# Fitting a minibinder to a DUF6455 protein

The surface covered by this 93-residue minibinder was a mostly helical patch on a DUF6455 domain-containing protein from Rhodobacterales, where aromatic and aliphatic side chains lay among polar and charged ones. All structures and outcomes here were predicted by a model, and none was tested experimentally.

Target sequence: MPIDFSVRPLGDPMHHFWLAQSMAKATGVDLVGAMQGGRIAQQDWADMITHCRGCAWAEGCAHWLDAQESGMADVPSDCVNAAVFTGLKT

Starting binder: RSAAFEFYLADFTKAFGPLTEREKDILADAFEEFRNAKTSKEERRAVERAVDRLLKDDENPERLKRAATEEEGDYGYFFLYAIKRLAAERLNQ

Predicted complex (target, then binder):
Amino acid sequence: MPIDFSVRPLGDPMHHFWLAQSMAKATGVDLVGAMQGGRIAQQDWADMITHCRGCAWAEGCAHWLDAQESGMADVPSDCVNAAVFTGLKT
Amino acid sequence: RSAAFEFYLADFTKAFGPLTEREKDILADAFEEFRNAKTSKEERRAVERAVDRLLKDDENPERLKRAATEEEGDYGYFFLYAIKRLAAERLNQ
């Protein structure tokens, strides 16, 4: 009988890296500027990607991102990093 | 070369070892293209173009192969992480 540890592997790092990058572009977050201004550190960004890799909404995120055209969207509340992205927009 | 690029250049040097002036120019151009991109598609193209140029000009493939070995959690270097991962994928073909 297989053992279910309820611990799942995180999603693919490169896939989730691009999901997070795309979310920033779709919502108008300037990551380079935020890092230069000290609003987010490299470790904070790494933590956001790790959090994204555990997101149950990843497929929905990808579909939502494919529909975006403006770069001015509000951050969707389903994004596990929504509070951080929203804070960087101010 | 910008101050933002110089920040990532230090981390890139840690990962890849000393870079030639041509390699630095390739990465600097790609970084400006990446940061000025209007869409994530344009960001991806900047990374792809940079990797293609680095691999065509690489006279030391063992250095790039070694650097392309990924440790978990280094994606805090976001632009440079994308470069490393794509290079690793192409060197494994």
């Amino acid at each position: 009988m297989p053992i279910d540890f309820s611990v799942r592997p995180l999603g693919d790092p490169m896939h989730h890296f691009w999901l997070a990058q795309s979310m920033a572009k779709a919502t108008g977050v300037d990551l380079v500027g935020a890092m230069q201004g000290g609003r987010i550190a490299q470790q904070d960004w790494a933590d956001m990607i790790t959090h994204c890799r555990g997101c149950a909404w990843a497929e929905g995120c990808a579909h939502w991102l494919d529909a975006q055209e403006s770069g001015m969207a509000d951050v969707p509340s389903d994004c596990v990093n929504a509070a951080v992205f929203t804070g960087l927009k101010t | 070369r910008s101050a933002a690029f110089e920040f990532y250049l230090a981390d890139f040097t840690k990962a890849f070892g000393p870079l030639t002036e041509r390699e630095k120019d390739i990465l600097a151009d790609a970084f400006e293209e990446f940061r000025n991109a209007k869409t994530s598609k344009e960001e991806r193209r900047a990374v792809e173009r940079a990797v293609d140029r680095l691999l065509k000009d690489d006279e030391n493939p063992e250095r790039l192969k070694r650097a392309a070995t990924e440790e978990e959690g280094d994606y805090g270097y976001f632009f440079l992480y994308a470069i490393k991962r794509l290079a690793a994928e192409r060197l494994n073909q």

Each variant carried two swaps in the binder and was compared with the parent sequence, meaning the best design up to that point.

## The central aromatic patch and its rim

The first variant, R44→K with Y75→P, left predicted binding essentially unchanged. In binder helix 3, lysine lay against target W18 as arginine had. The loop tyrosine had covered target P13, A46 and I49 and hydrogen-bonded to T50 and R53, whereas proline reached only A46. The contacts did not explain why that loss cost so little, and neither swap was kept.

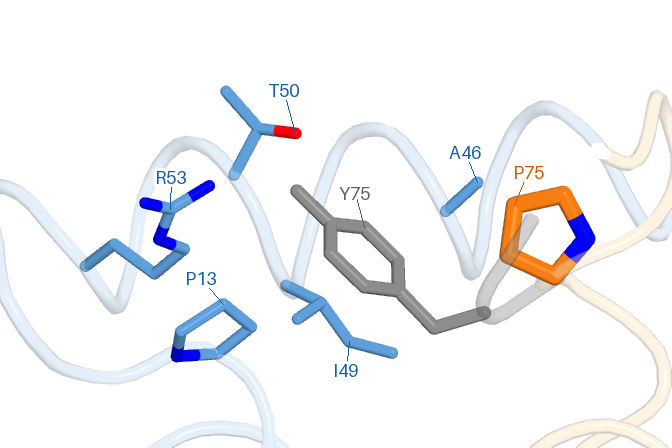
Y75→P beside target P13, A46, I49, T50 and R53, with the old side chain gray, the new one orange and target residues blue. Each close-up shows one of several predicted models, with close polar atoms joined by dashes; the description keeps to bonds found in a majority of the models.

F34→S with R85→L also made no clear difference to predicted binding, so the parent sequence stood. Serine in helix 2 gave up packing on target W18 but formed a backbone hydrogen bond to K25, while leucine in helix 5 still met target M14. Binder E43 lost its salt bridge to target K25 and binder R35 gained one to target D30, so gains may have offset losses.

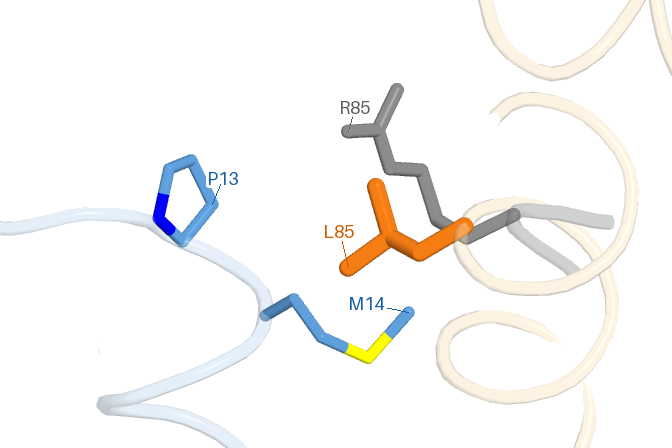
R85→L next to target P13 and M14.

D11→T with R44→K was predicted to strengthen binding, and both swaps entered the parent sequence. Threonine in helix 1 preserved the hydrogen bond to target Q42 without aspartate's charge, and lysine stayed on target W18. Binder Y8 gained packing on target M35, although binder Y75, Y77 and Y81 each lost some contact. Since K44 had brought no gain alongside P75, threonine may have mattered more, but neither swap was tested alone.

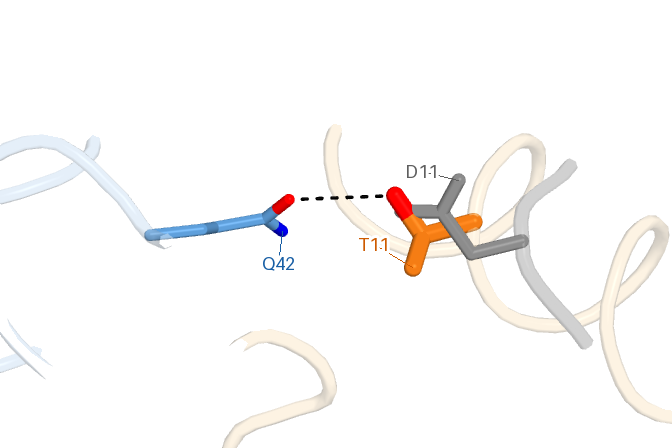
D11→T beside target Q42.

With R35→K and F79→P, predicted binding was reduced. Arginine in helix 2 had rested on target V32, whereas lysine only grazed K25. Binder F79 had made little contact to lose, but proline lacks a backbone NH and may have disturbed the start of helix 5.

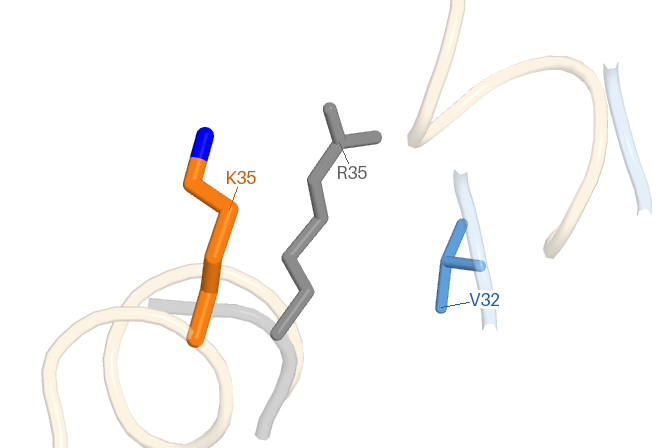
R35→K near target V32.

F34→A with K44→F was predicted to weaken binding greatly. Both original side chains had lain against target W18, with F34 also reaching Q21, and the variant could not be placed reliably on the target. Because a small serine had been tolerated at 34, a rigid ring at 44 was the likelier cause.

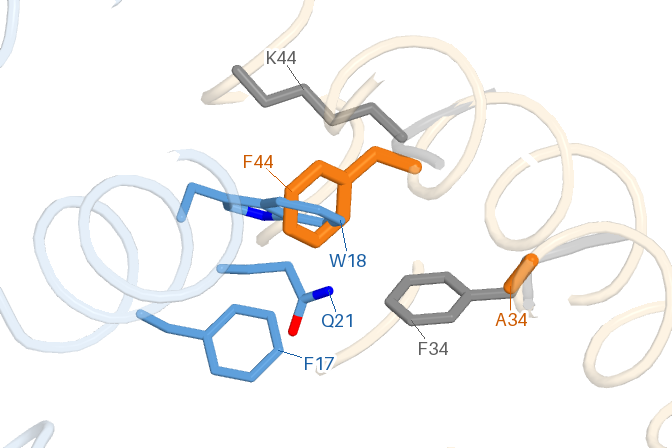
F34→A and K44→F near target F17, W18 and Q21, with the variant laid onto the parent's pose.

Predicted binding also fell sharply for R35→W with Y81→I. Arginine had contacted target V32, and the helix 5 tyrosine had contacted target F17. No dependable complex emerged. Tryptophan may have crowded the interface, or branched isoleucine may have been a poor substitute for a flat ring.

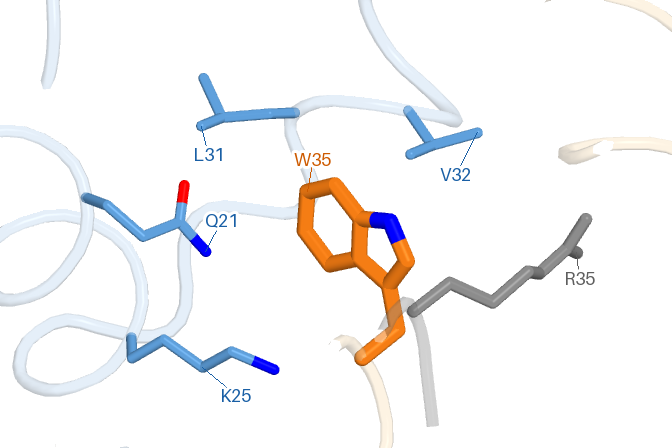
R35→W among target Q21, K25, L31 and V32.

## The binder's loops

Combining Y75→R with F78→W greatly reduced predicted binding. Arginine abandoned the tyrosine's site around target P13, A46, I49 and R53, perhaps repelled by R53's positive charge. Binder F78 had packed on target L31 and V32, while tryptophan spread across F17, Q21, V32, M35 and W45. Binder T11 also lost its hydrogen bond to target Q42. A wider footprint for one residue thus did not ensure a better design.

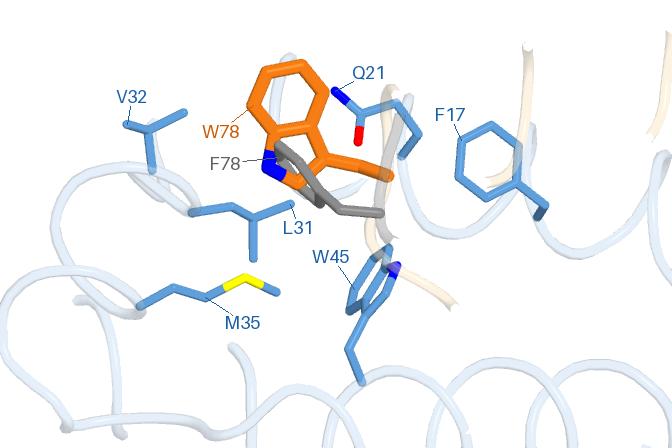
F78→W among target F17, Q21, L31, V32, M35 and W45.

T39→Y with G76→T was predicted to weaken binding substantially. Both loop positions had only brushed the target. Now tyrosine packed on target E69 and hydrogen-bonded to its backbone, and threonine packed on target Q42. These added contacts did not account for the result, though a branched residue in place of glycine could have strained the loop.

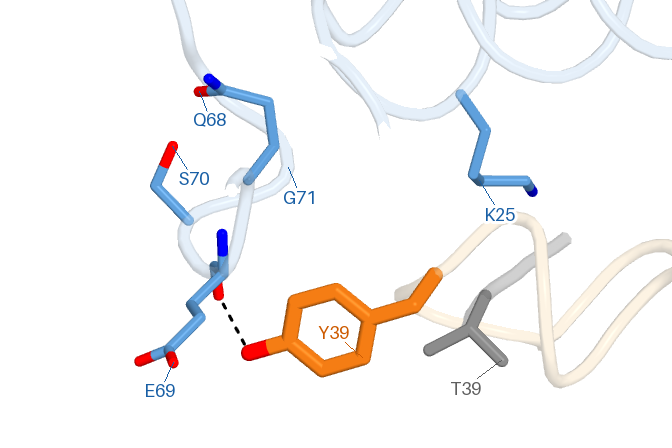
T39→Y near target K25, Q68, E69, S70 and G71.

## Helix 1 and the surface around target M35 and Q42

For F7→Q with T11→S, predicted binding was much reduced. Binder F7 had packed on target Q42 and T11 had hydrogen-bonded to it, but neither replacement held a lasting contact. Binder Y8 also came off target M35, suggesting that the less hydrophobic helix had lost its seating.

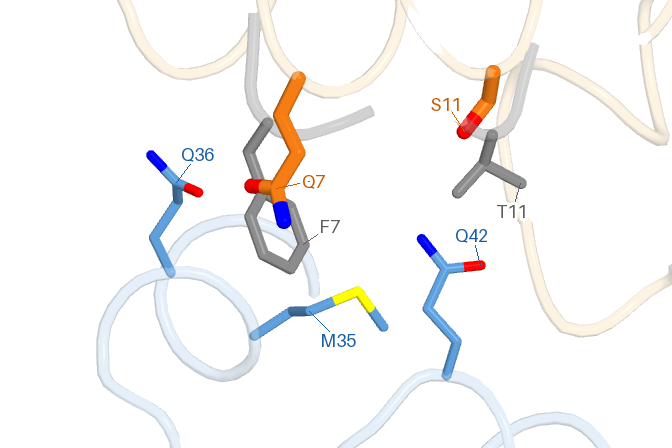
F7→Q and T11→S beside target M35, Q36 and Q42.

Y8→F with G76→S improved predicted binding, and this variant became the parent sequence. Tyrosine had contacted target M35, while phenylalanine also reached V32 and Q42. Serine packed on target Q42 and made a backbone hydrogen bond to it. Binder F7 gained target M35 and Q36, and the hydrogen bond from binder Y75 moved from target R53 to the backbone of P13. Dropping the hydroxyl plausibly suited the greasy surface, and serine may have fitted the loop better than threonine, but the credit belonged to the pair.

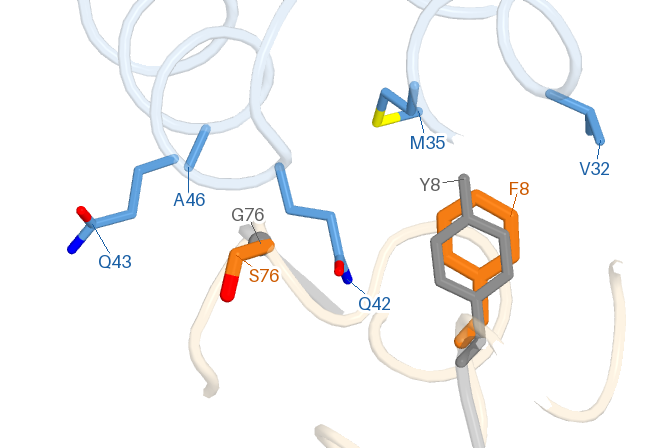
Y8→F and G76→S with target V32, M35, Q42, Q43 and A46.

F7→T with F78→L brought a large drop in predicted binding. The two rings had together covered target L31, V32, M35, Q36 and Q42, and without them the binder's placement was uncertain. Smaller side chains probably could not cover that surface.

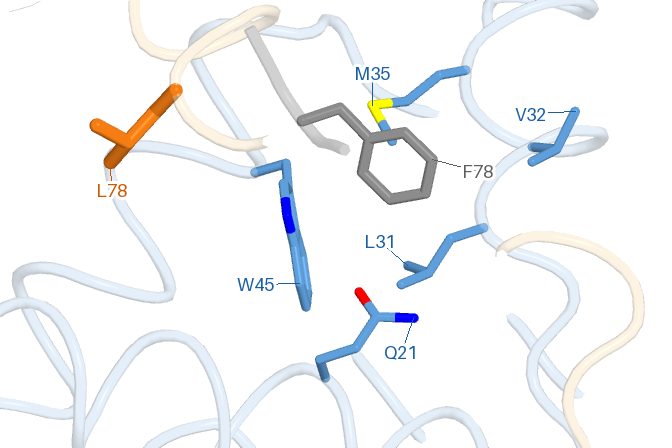
F78→L near target Q21, L31, V32, M35 and W45, with the variant laid onto the parent's pose.

## The flanks around target S22 and A46

S40→V with F79→P was predicted to weaken binding. Valine in helix 3 packed on target W18 and S22 but could not reproduce serine's hydrogen bond to S22. Position 79 had no stable target contact before or after. Proline there had already featured in a poorer variant, so the missing hydrogen bond was not necessarily the cause.

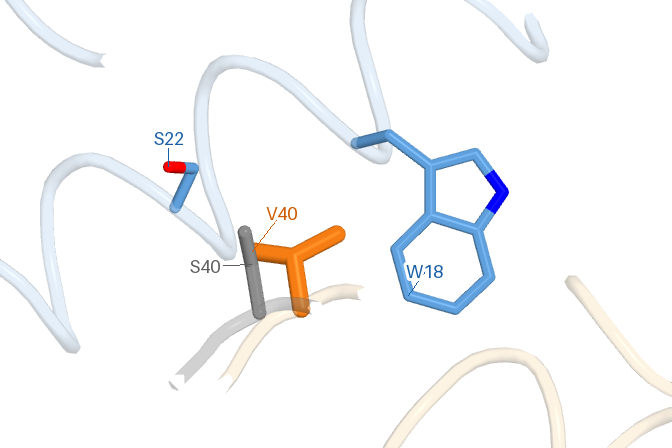
S40→V beside target W18 and S22.

Predicted binding held about level with T11→E and Y75→Q, which were not carried forward. Glutamate lost the hydrogen bond to target Q42, and glutamine retained only target A46 and I49 from the tyrosine's broad site. Binder F78 gained target W45 and binder R85 formed a salt bridge with target D12, possibly compensating.

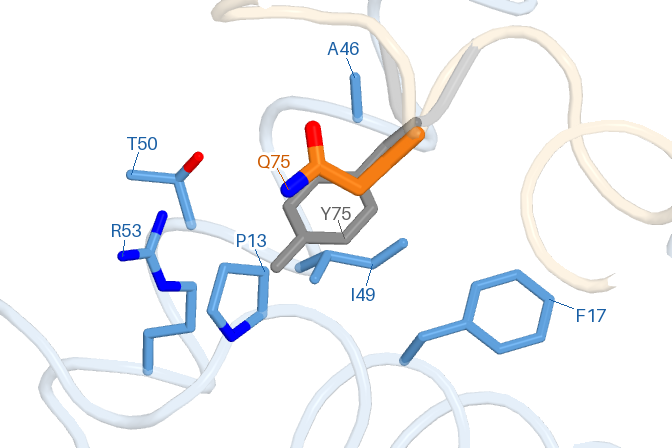
Y75→Q among target P13, F17, A46, I49, T50 and R53.

Pairing F7→M with Y75→R sharply reduced predicted binding. Methionine kept target M35 and Q36 but lost Q42, and arginine again left the tyrosine's site. The hydrogen bonds from binder T11 and S76 to target Q42 disappeared too. With proline and glutamine tolerated at 75, arginine's charge or length seemed a likelier problem than the missing ring.

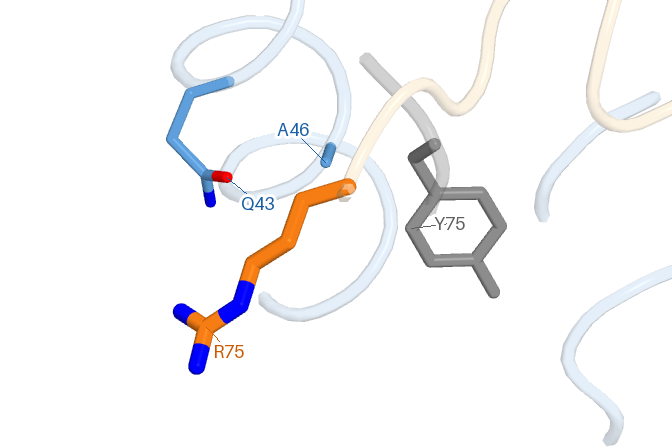
Y75→R near target Q43 and A46, with the parent binder laid onto the new pose.

## Around target F17 and W18

F8→Y with K44→Y was predicted to weaken binding severely. Binder F8 had sat on target V32, M35 and Q42, and K44 on target W18, but the variant gave no trustworthy arrangement. Earlier parent sequences had accommodated Y8, which again cast suspicion on an aromatic residue at 44.

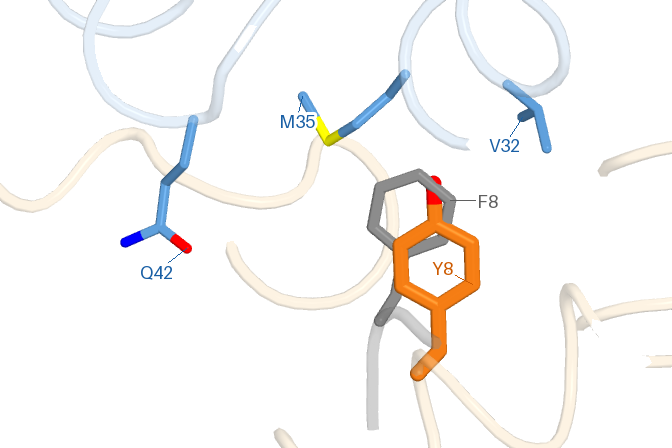
F8→Y beside target V32, M35 and Q42.

With Y81→A and L91→I, predicted binding was far lower. Alanine lost the tyrosine's packing on target F17, and binder F7 and Y75 shed contacts as well. Position 91 had no persistent target contact in either form. Together with the earlier I81 variant, this suggested that the ring at 81 mattered.

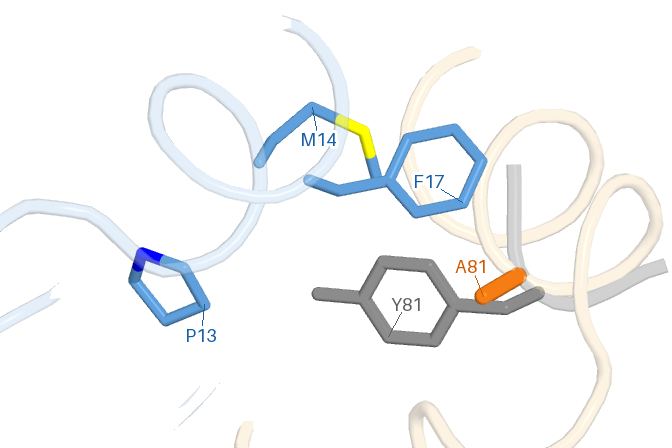
Y81→A near target P13, M14 and F17.

A37→Y with S40→P greatly weakened predicted binding. In the parent sequence, the A37 backbone had hydrogen-bonded to target K25, and S40 to target S22. The variant had no reliable binding geometry. Proline removed a hydroxyl and restricted the backbone, while tyrosine added bulk to the loop, and either could have been responsible.

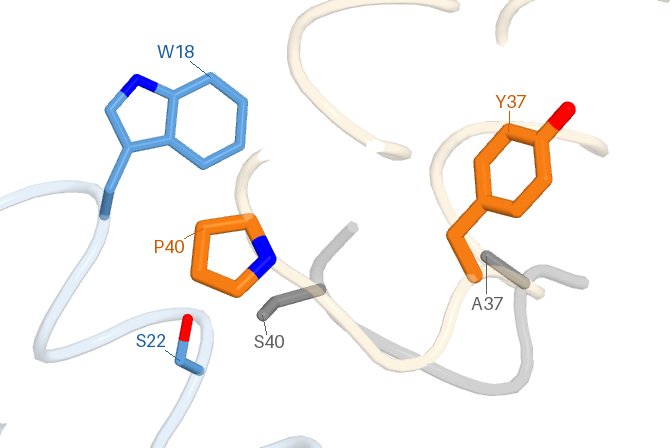
S40→P and A37→Y with target W18 and S22.

## The whole interface

The best design was the variant that added Y8→F and G76→S to D11→T and R44→K. Its predicted binding was greatly improved over the start, and its interface was modelled with confidence.

Final binder: RSAAFEFFLATFTKAFGPLTEREKDILADAFEEFRNAKTSKEEKRAVERAVDRLLKDDENPERLKRAATEEEGDYSYFFLYAIKRLAAERLNQ

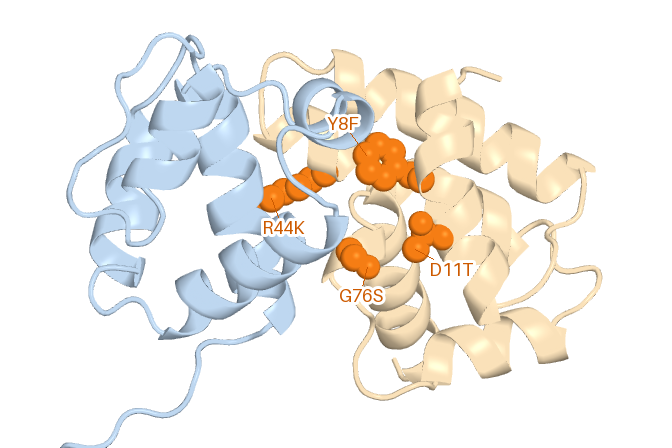
The final complex, with the target pale blue, the binder pale orange and side chains that differ from the start as orange spheres.

Because the swaps came in pairs, preferences at single positions remained inferences. The predictions favored phenylalanines at binder positions 7, 8 and 78 around target M35, and a tyrosine at 81 against target F17. Small polar residues suited the rim, with binder T11 and the S76 backbone bonding to target Q42, and binder S40 to target S22. Target W18 was covered by binder F34, E43, V47 and a flexible K44, with E43 also pairing with target Q21 and K25, although 43 and 47 were never varied.

Binder positions 34, 75 and 85 accepted some quite different side chains. The predictions argued against aromatics at 44, arginine at 75, proline at 79 and removal of the rings at 7 or 81. Less directly, they favored leaving R35, S40 and F78 alone and keeping loop positions 37, 39 and 76 small.